Design review of a nanobody against a DUF3276 family protein

The nanobody covered a surface of strands and adjoining loops on a DUF3276 family protein from Bacteroidota, where aromatic side chains lay among charged ones. All structures and binding effects described here were computed predictions, and none was measured.

Target, possibly one domain of the protein: MTDDKGIASIKVAAGKRTYFIDAKKTKEGATYLKLSESKRLDNGEYERHQIMIFEEDINNIVEALRKILPHFKTYKKPETKSKMEQIKEKFSNAYKPWTEEDDLKLTELFCEGKKAKELSEIFQRNVGAINSRIEKLELK

Starting nanobody: QVQLQESGGGLVQPGGSLRLSCAASGSDFDDYDMGWYRQPPGKQREWVATINIAGEPDYADSVKGRFAISRDNAKNTVYLQMNDLKPEDTAVYYCNANTFDSRSWGQGTQVTVSS

This is the structural model for those sequences.
Amino acid sequence: MTDDKGIASIKVAAGKRTYFIDAKKTKEGATYLKLSESKRLDNGEYERHQIMIFEEDINNIVEALRKILPHFKTYKKPETKSKMEQIKEKFSNAYKPWTEEDDLKLTELFCEGKKAKELSEIFQRNVGAINSRIEKLELK
Amino acid sequence: QVQLQESGGGLVQPGGSLRLSCAASGSDFDDYDMGWYRQPPGKQREWVATINIAGEPDYADSVKGRFAISRDNAKNTVYLQMNDLKPEDTAVYYCNANTFDSRSWGQGTQVTVSS
């Protein structure tokens, strides 16, 4: 582990403590997070602690932290995007009106046998919007 | 790896002042807590002062109010301003660089406070 490659390092100074947040890679190529604390004692000696969190555990650890962080008075919860904003990022045409050109193209592709999932990608609208328009245009 | 070289020691009368310097070379100086330690004659080395990576100093009680530690990251140098020196400040003064994985020491500079 001491021979592992450093990818990124962030240091946080907190008086007698310095925290280190490191991304590292083993010789075998596995990526892990190393969380370290170096604490200076009153006699000038240092107390050191560390833990390692491997890549396969990162999502679970982050989710656990997300659940714990609201108990801290100084924690600012990041603003979340509205559901409409999230849909617009995924589908570039979400909530835009259907044009007559779009309706003609949708009709053509539906009659060619294309399924709702494929049409969702072509028109950049979610499957629900595709199915709703198909019904409105009476193409069933 | 960081390499450290102290300077500025010498003989001074009680009540006098000295400024010690420690020049660092090699690694990223900005990432180290820098410190001064001293070894009085016949005694174990003891902590004097530390300045962390954010520039925040801390001092042993015996020197607080008389000594001031500072760092100049552009010059890779840490300083110890020693005022109102007393005979009990007589020691070899060592510069120290500390990070999580390593601790480096200079060779020391002698400070003698005598009339």
């Amino acid at each position: 582990m001491t021979d592992d490659k450093g990818i990124a390092s962030i240091k946080v100074a907190a008086g007698k403590r310095t925290y280190f947040i490191d991304a590292k890679k083993t010789k075998e190529g596995a990526t892990y997070l190393k969380l370290s604390e170096s604490k200076r004692l009153d006699n000038g000696e240092y107390e050191r602690h560390q833990i390692m969190i491997f890549e396969e555990d990162i999502n679970n650890i982050v989710e656990a932290l997300r659940k714990i962080l609201p108990h801290f008075k100084t924690y600012k919860k990041p603003e979340t995007k509205s559901k409409m904003e999230q849909i617009k990022e995924k589908f570039s045409n979400a909530y835009k009106p259907w044009t007559e050109e779009d309706d003609l193209k949708l009709t053509e592709l539906f009659c060619e046998g294309k399924k709702a999932k494929e049409l969702s990608e072509i028109f950049q609208r979610n499957v629900g919007a595709i199915n709703s328009r198909i019904e409105k245009l009476e193409l069933k | 790896q960081v390499q450290l070289q102290e300077s500025g020691g010498g003989l001074v009368q009680p009540g006098g002042s000295l400024r010690l310097s420690c020049a660092a070379s090699g690694s990223d100086f900005d990432d180290y807590d820098m410190g001064w330690y001293r070894q009085p004659p016949g005694k174990q080395r003891e902590w004097v002062a530390t300045i962390n990576i954010a520039g925040e100093p801390d001092y042993a009680d015996s020197v607080k109010g008389r000594f001031a530690i500072s760092r100049d990251n552009a010059k890779n140098t840490v300083y110890l301003q020693m005022n109102d020196l007393k005979p009990e400040d007589t020691a070899v003064y060592y510069c120290n660089a500390n990070t999580f994985d390593s601790r480096s020491w200079g060779q020391g500079t002698q400070v003698t406070v005598s009339s």

Residues are numbered sequentially along each chain, without an antibody numbering scheme. Each candidate was made from the best design so far, called the reference, and compared with it. All edits were to the binder.

The first candidate combined D31T in CDR1 with I53E in CDR2. D31 had formed a salt bridge with target K11, and I53 had rested against target K11 and A13. With these edits, the binder was predicted to bind less tightly. No reliable pose emerged, but losing a charge pair and a nonpolar contact around one lysine was a plausible cause.

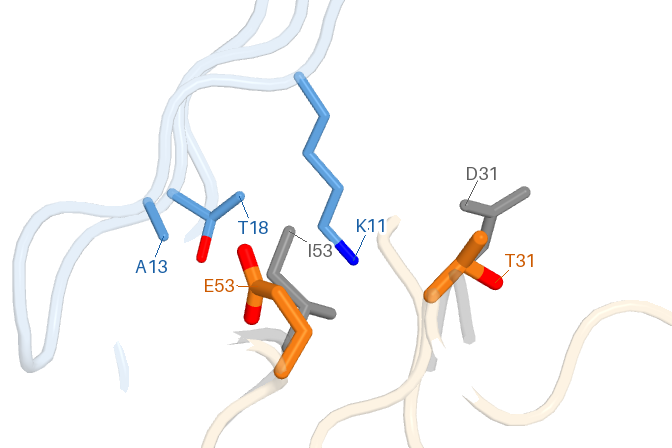
I53E and D31T near target K11, A13 and T18, with old side chains gray, new ones orange and target residues blue. These views use one predicted model apiece and draw its polar contacts as dashes; a bond that most other predictions lack is treated as absent in the text.

The next paired D31N with D58K in CDR2, replacing the salt-bridge partners of target K11 and R40, respectively. According to the prediction, this made the binder far worse at holding the target. Its placement was uncertain. Both acids were gone, and a lysine facing R40 may have added repulsion.

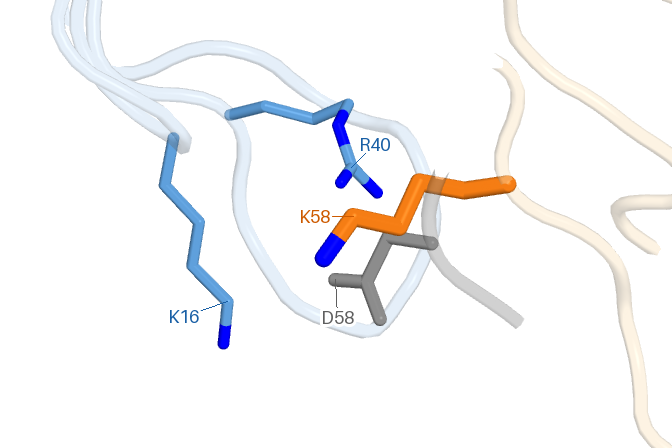
D58K with target K16 and R40.

N52L and F100H followed. In CDR2, N52 had hydrogen-bonded to the backbone of target G15, while F100 in CDR3 had spread across target F20 and the strands around S36 and R48. The predicted binding outlook was negative. The complex could not be modelled with confidence, though leucine's side chain could not have kept that hydrogen bond, and histidine offered less nonpolar surface.

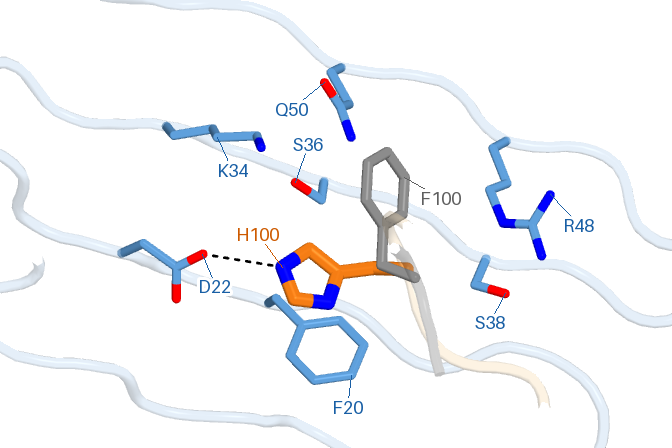
F100H among target F20, S36, R48 and Q50.

Another candidate joined D33E in CDR1 to N98H in CDR3. D33 had only grazed target T18 and Y46, whereas N98 had leaned on Y46 and hydrogen-bonded to target R48. With these edits in place, the target was predicted to be engaged better than by the reference, and both were carried forward. E33 formed a salt bridge with target R40 and a hydrogen bond with Y46, suggesting that its extra methylene supplied the necessary reach. H98 stayed against Y46, although it and binder T99 lost hydrogen bonds to R48.

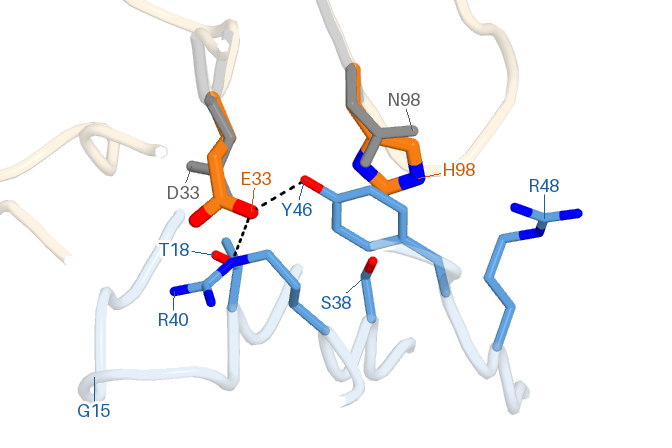
N98H and D33E near target R40, Y46 and R48.

E33D then shortened the acid linking target R40 and Y46, while F100V replaced the ring lying across target F20 and the neighboring strands. The binder was expected to bind less tightly. D33 lost the salt bridge and hydrogen bond. V100 made a backbone hydrogen bond to target R48 but lay against only F20 and R48, so both side chains were probably too short.

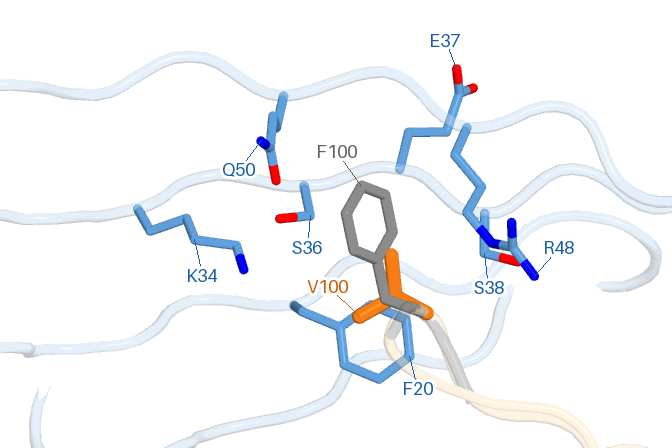
F100V with target F20, K34, S36 and R48.

T50K and D58E changed CDR2 residues that had both touched target R40, D58 through a salt bridge. The prediction made this binder much worse at holding the target, with no dependable pose. Since D58E preserved the charge, a long, positive lysine beside R40 was the likelier problem, though the longer acid may also have fitted poorly.

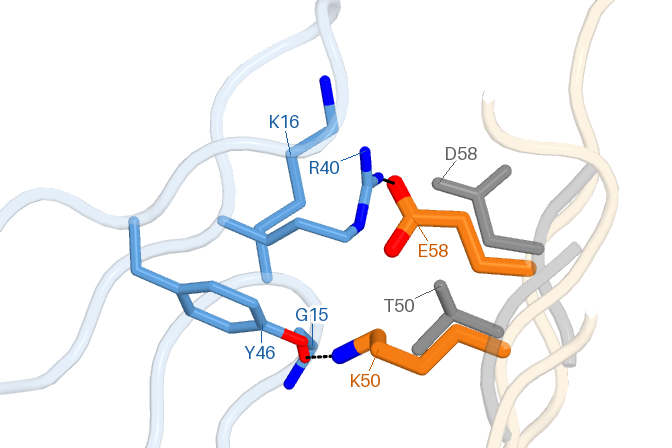
T50K and D58E around target R40 and Y46.

E33F, N52A, A54Q and D58P came together. E33 and D58 had paired with target R40, N52 had bonded to target G15, and A54 in CDR2 had brushed target A13. The computed binding outlook was strongly negative. No trustworthy structure resulted, and no edit could be singled out, but R40 had been deprived of both acidic partners.

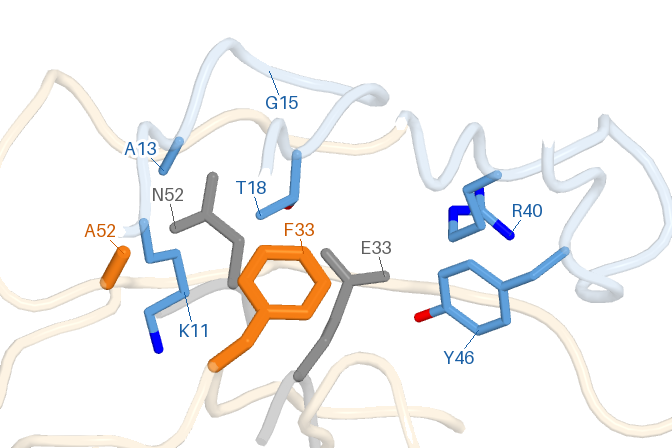
E33F and N52A near target G15, R40 and Y46.

The next candidate combined E33D with H98G, T99S and D101S in CDR3. E33 had linked target R40 and Y46, H98 had rested on Y46, T99 had skimmed target F20, and D101 had paired with target K34. The target was predicted to be engaged far worse than by the reference. The pose was unresolved; trimming so many side chains probably removed support, and glycine may have loosened the loop.

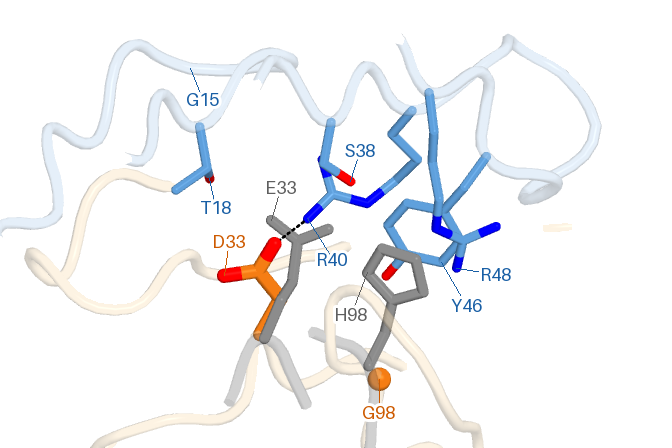
E33D and H98G near target R40, Y46 and R48.

D31W and T50S replaced the acid paired with target K11 and the threonine touching target R40. With them, the binder was predicted to bind more tightly, and this became the reference. W31 lay across target S9, I10, K11 and F20, while neighboring binder D30 took over the salt bridge. S50 stayed against R40, joined by framework W47. The broad indole probably added buried surface without sacrificing the charge pair, although its effect was not isolated.

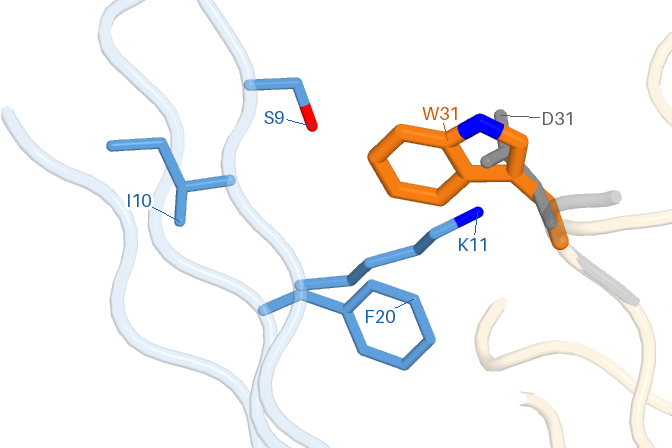
D31W with target S9, I10, K11 and F20.

E33D was next paired with S50I, at positions that had both contacted target R40. According to the prediction, the binder became worse at holding the target. D33 kept a hydrogen bond to target Y46 but lost the salt bridge. I50 touched R40, while binder W47 exchanged that contact for target D42 and N43. A short acid and a crowding isoleucine could each have contributed.

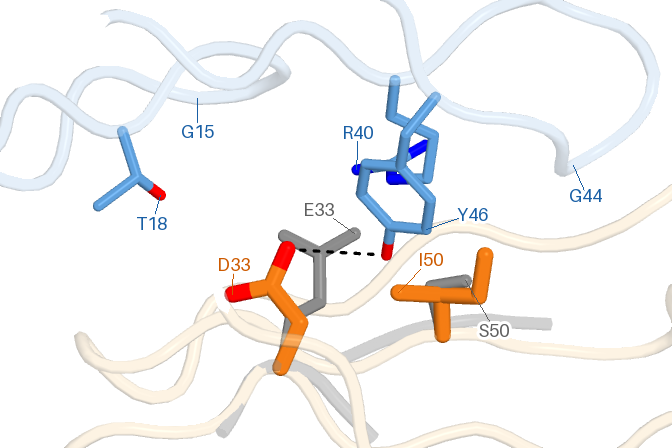
E33D and S50I near target R40, G44 and Y46.

S50T, E56Y, D58G and H98N formed another candidate. S50 and D58 had contacted target R40, E56 in CDR2 had grazed target G15, and H98 had touched target Y46 and hydrogen-bonded to target S38. The predicted binding outlook was strongly negative, and the binding mode was unclear. Threonine and asparagine had both been present at the start, which cast more suspicion on the new tyrosine or the loss of D58's charge.

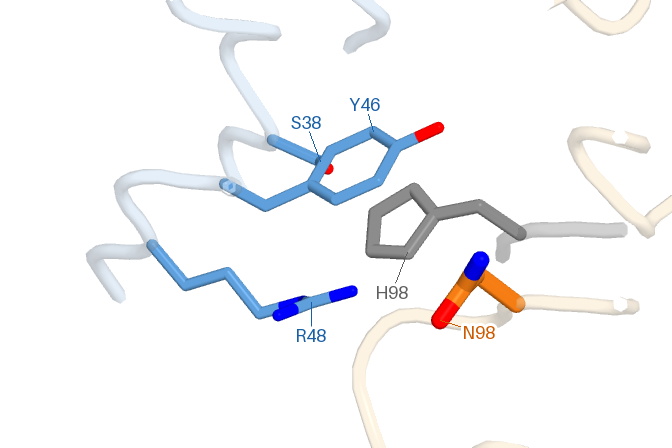
H98N with target S38, Y46 and R48.

S50G removed a side chain touching target R40, and N96Y enlarged a CDR3 residue that had scarcely reached target Y46. In the model, the target was engaged much worse than by the reference. G50 made no lasting contact, and Y96 only brushed R40 and Y46. Binder D101 and R103 lost their salt bridges to target K34 and E45, suggesting that the ring, the glycine or both had shifted CDR3's seating.

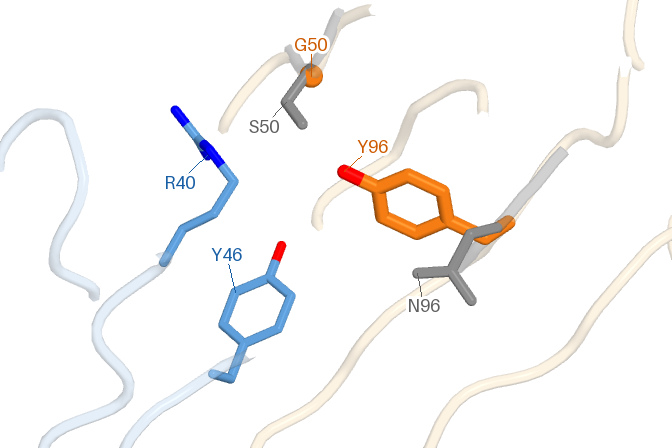
S50G and N96Y beside target R40 and Y46.

F100K and D101E altered the ring covering target F20 and nearby strands, and the acid paired with target K34. The binder was predicted to bind more tightly, and both edits were kept. K100 touched fewer residues, but retained F20 and the backbone hydrogen bond to target R48, adding a salt bridge to target D22 and a hydrogen bond to target S9. E101 still paired with K34. Lysine probably suited the site because its stem could cover F20 while its tip reached polar partners.

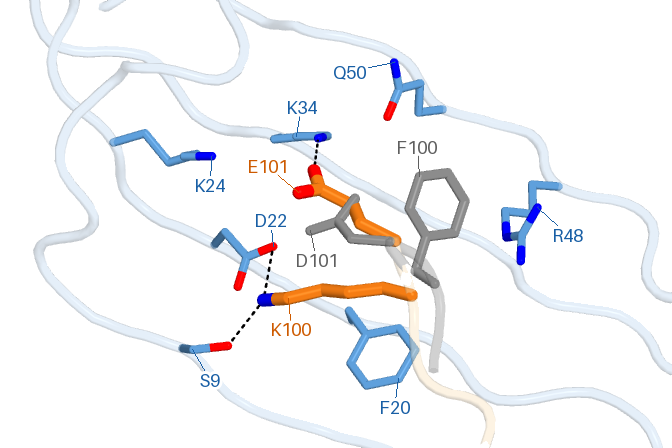
F100K and D101E near target S9, F20, D22 and K34.

A54L and R103F came next. A54 had hardly touched target A13, whereas R103 in CDR3 had paired with target E45, bonded to the backbone of target G44 and lain against target Y46. The prediction rated this binder worse at holding the target. L54 gained contact with A13, but binder I53 left target T18, and F103 merely grazed target R48. The loss of arginine's polar network probably outweighed the gain.

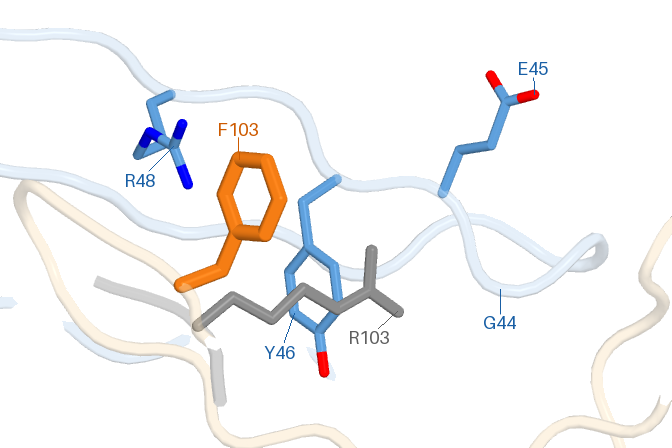
R103F with target G44, E45, Y46 and R48.

S50A and T99S changed a serine hydrogen-bonded to target R40 and a threonine in faint contact with target F20 and R48. The predicted binding outlook was about neutral, and the reference stayed. A50 still touched R40 and S99 skimmed F20, suggesting that the hydroxyl at binder position 50 was dispensable.

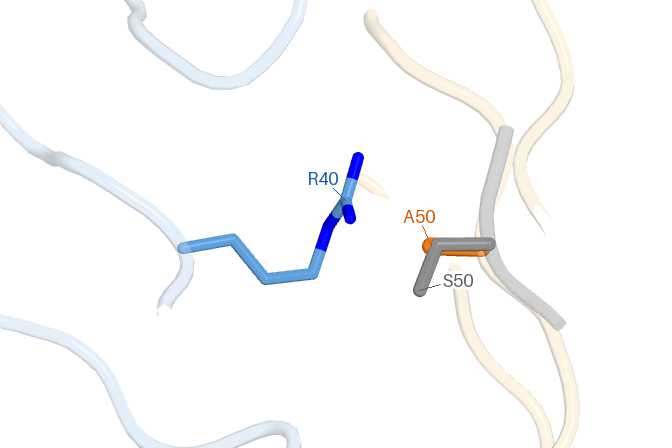
S50A beside target R40.

S50A was also combined with T99L, K100R and S102Y. S50 had bonded to target R40, K100 had engaged target S9, F20, D22 and R48, and CDR3 residues T99 and S102 had been peripheral. The target was predicted to be engaged better than by the reference, and all four edits were carried forward. L99 settled against F20, R100 kept lysine's contacts, A50 touched R40, and Y102 grazed target T2. Binder H98 lost hydrogen bonds to target S38 and R48. Fuller coverage of F20 was a plausible explanation, but no edit was tested alone.

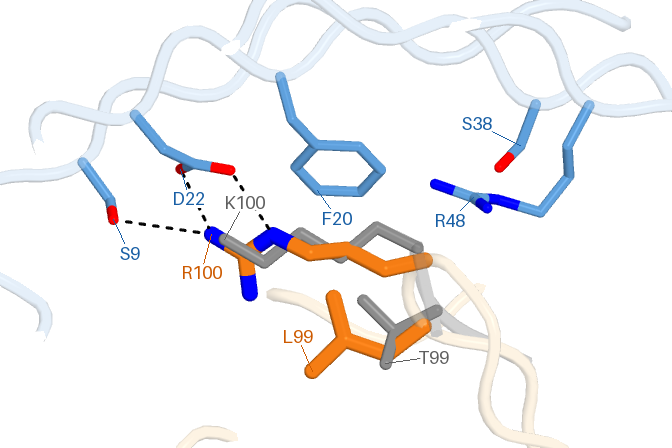
K100R and T99L near target S9, F20, D22 and R48.

A50M and A54D replaced alanines that had touched target R40 and brushed target A13, respectively. With these edits, the binder was expected to bind far less tightly. Both positions kept their contacts and binder I53 lost target T18, too little change to explain so large a drop.

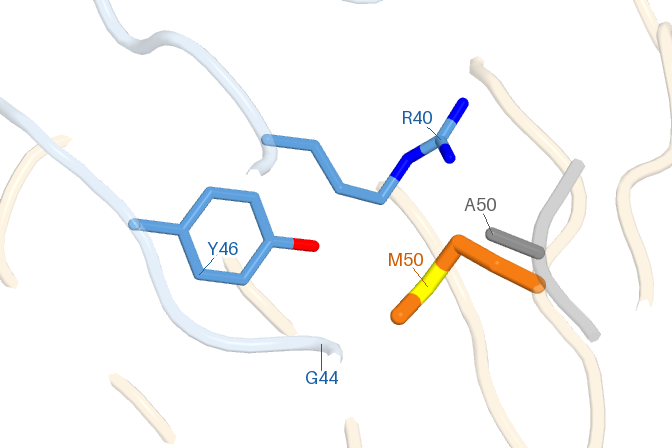
A50M with target R40, G44 and Y46.

The best design overall was the candidate that introduced S50A, T99L, K100R and S102Y. It was predicted to bind far better than the starting nanobody, with a moderately confident interface.

Final nanobody: QVQLQESGGGLVQPGGSLRLSCAASGSDFDWYEMGWYRQPPGKQREWVAAINIAGEPDYADSVKGRFAISRDNAKNTVYLQMNDLKPEDTAVYYCNAHLREYRSWGQGTQVTVSS

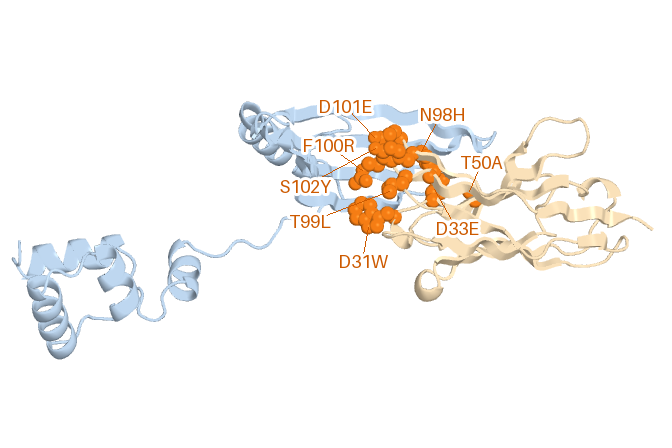
The final complex, with the target pale blue, the binder pale orange and side chains differing from the start as orange spheres.

Around target R40 and Y46, the predictions favored glutamate at binder position 33, aspartate at 58, histidine at 98, and a small alanine or serine at 50. Around target F20, they favored tryptophan at 31, leucine at 99, and lysine or arginine at 100 to reach target D22. They also favored keeping binder D30 and I53 against target K11, N52 on target G15, and R103 on target E45, with framework Y37 and W47 against target G44. Changes to avoid were shortening E33, replacing D58 or R103, and placing glycine or a large side chain at 50. Because every candidate combined edits, these preferences were inferences about individual positions.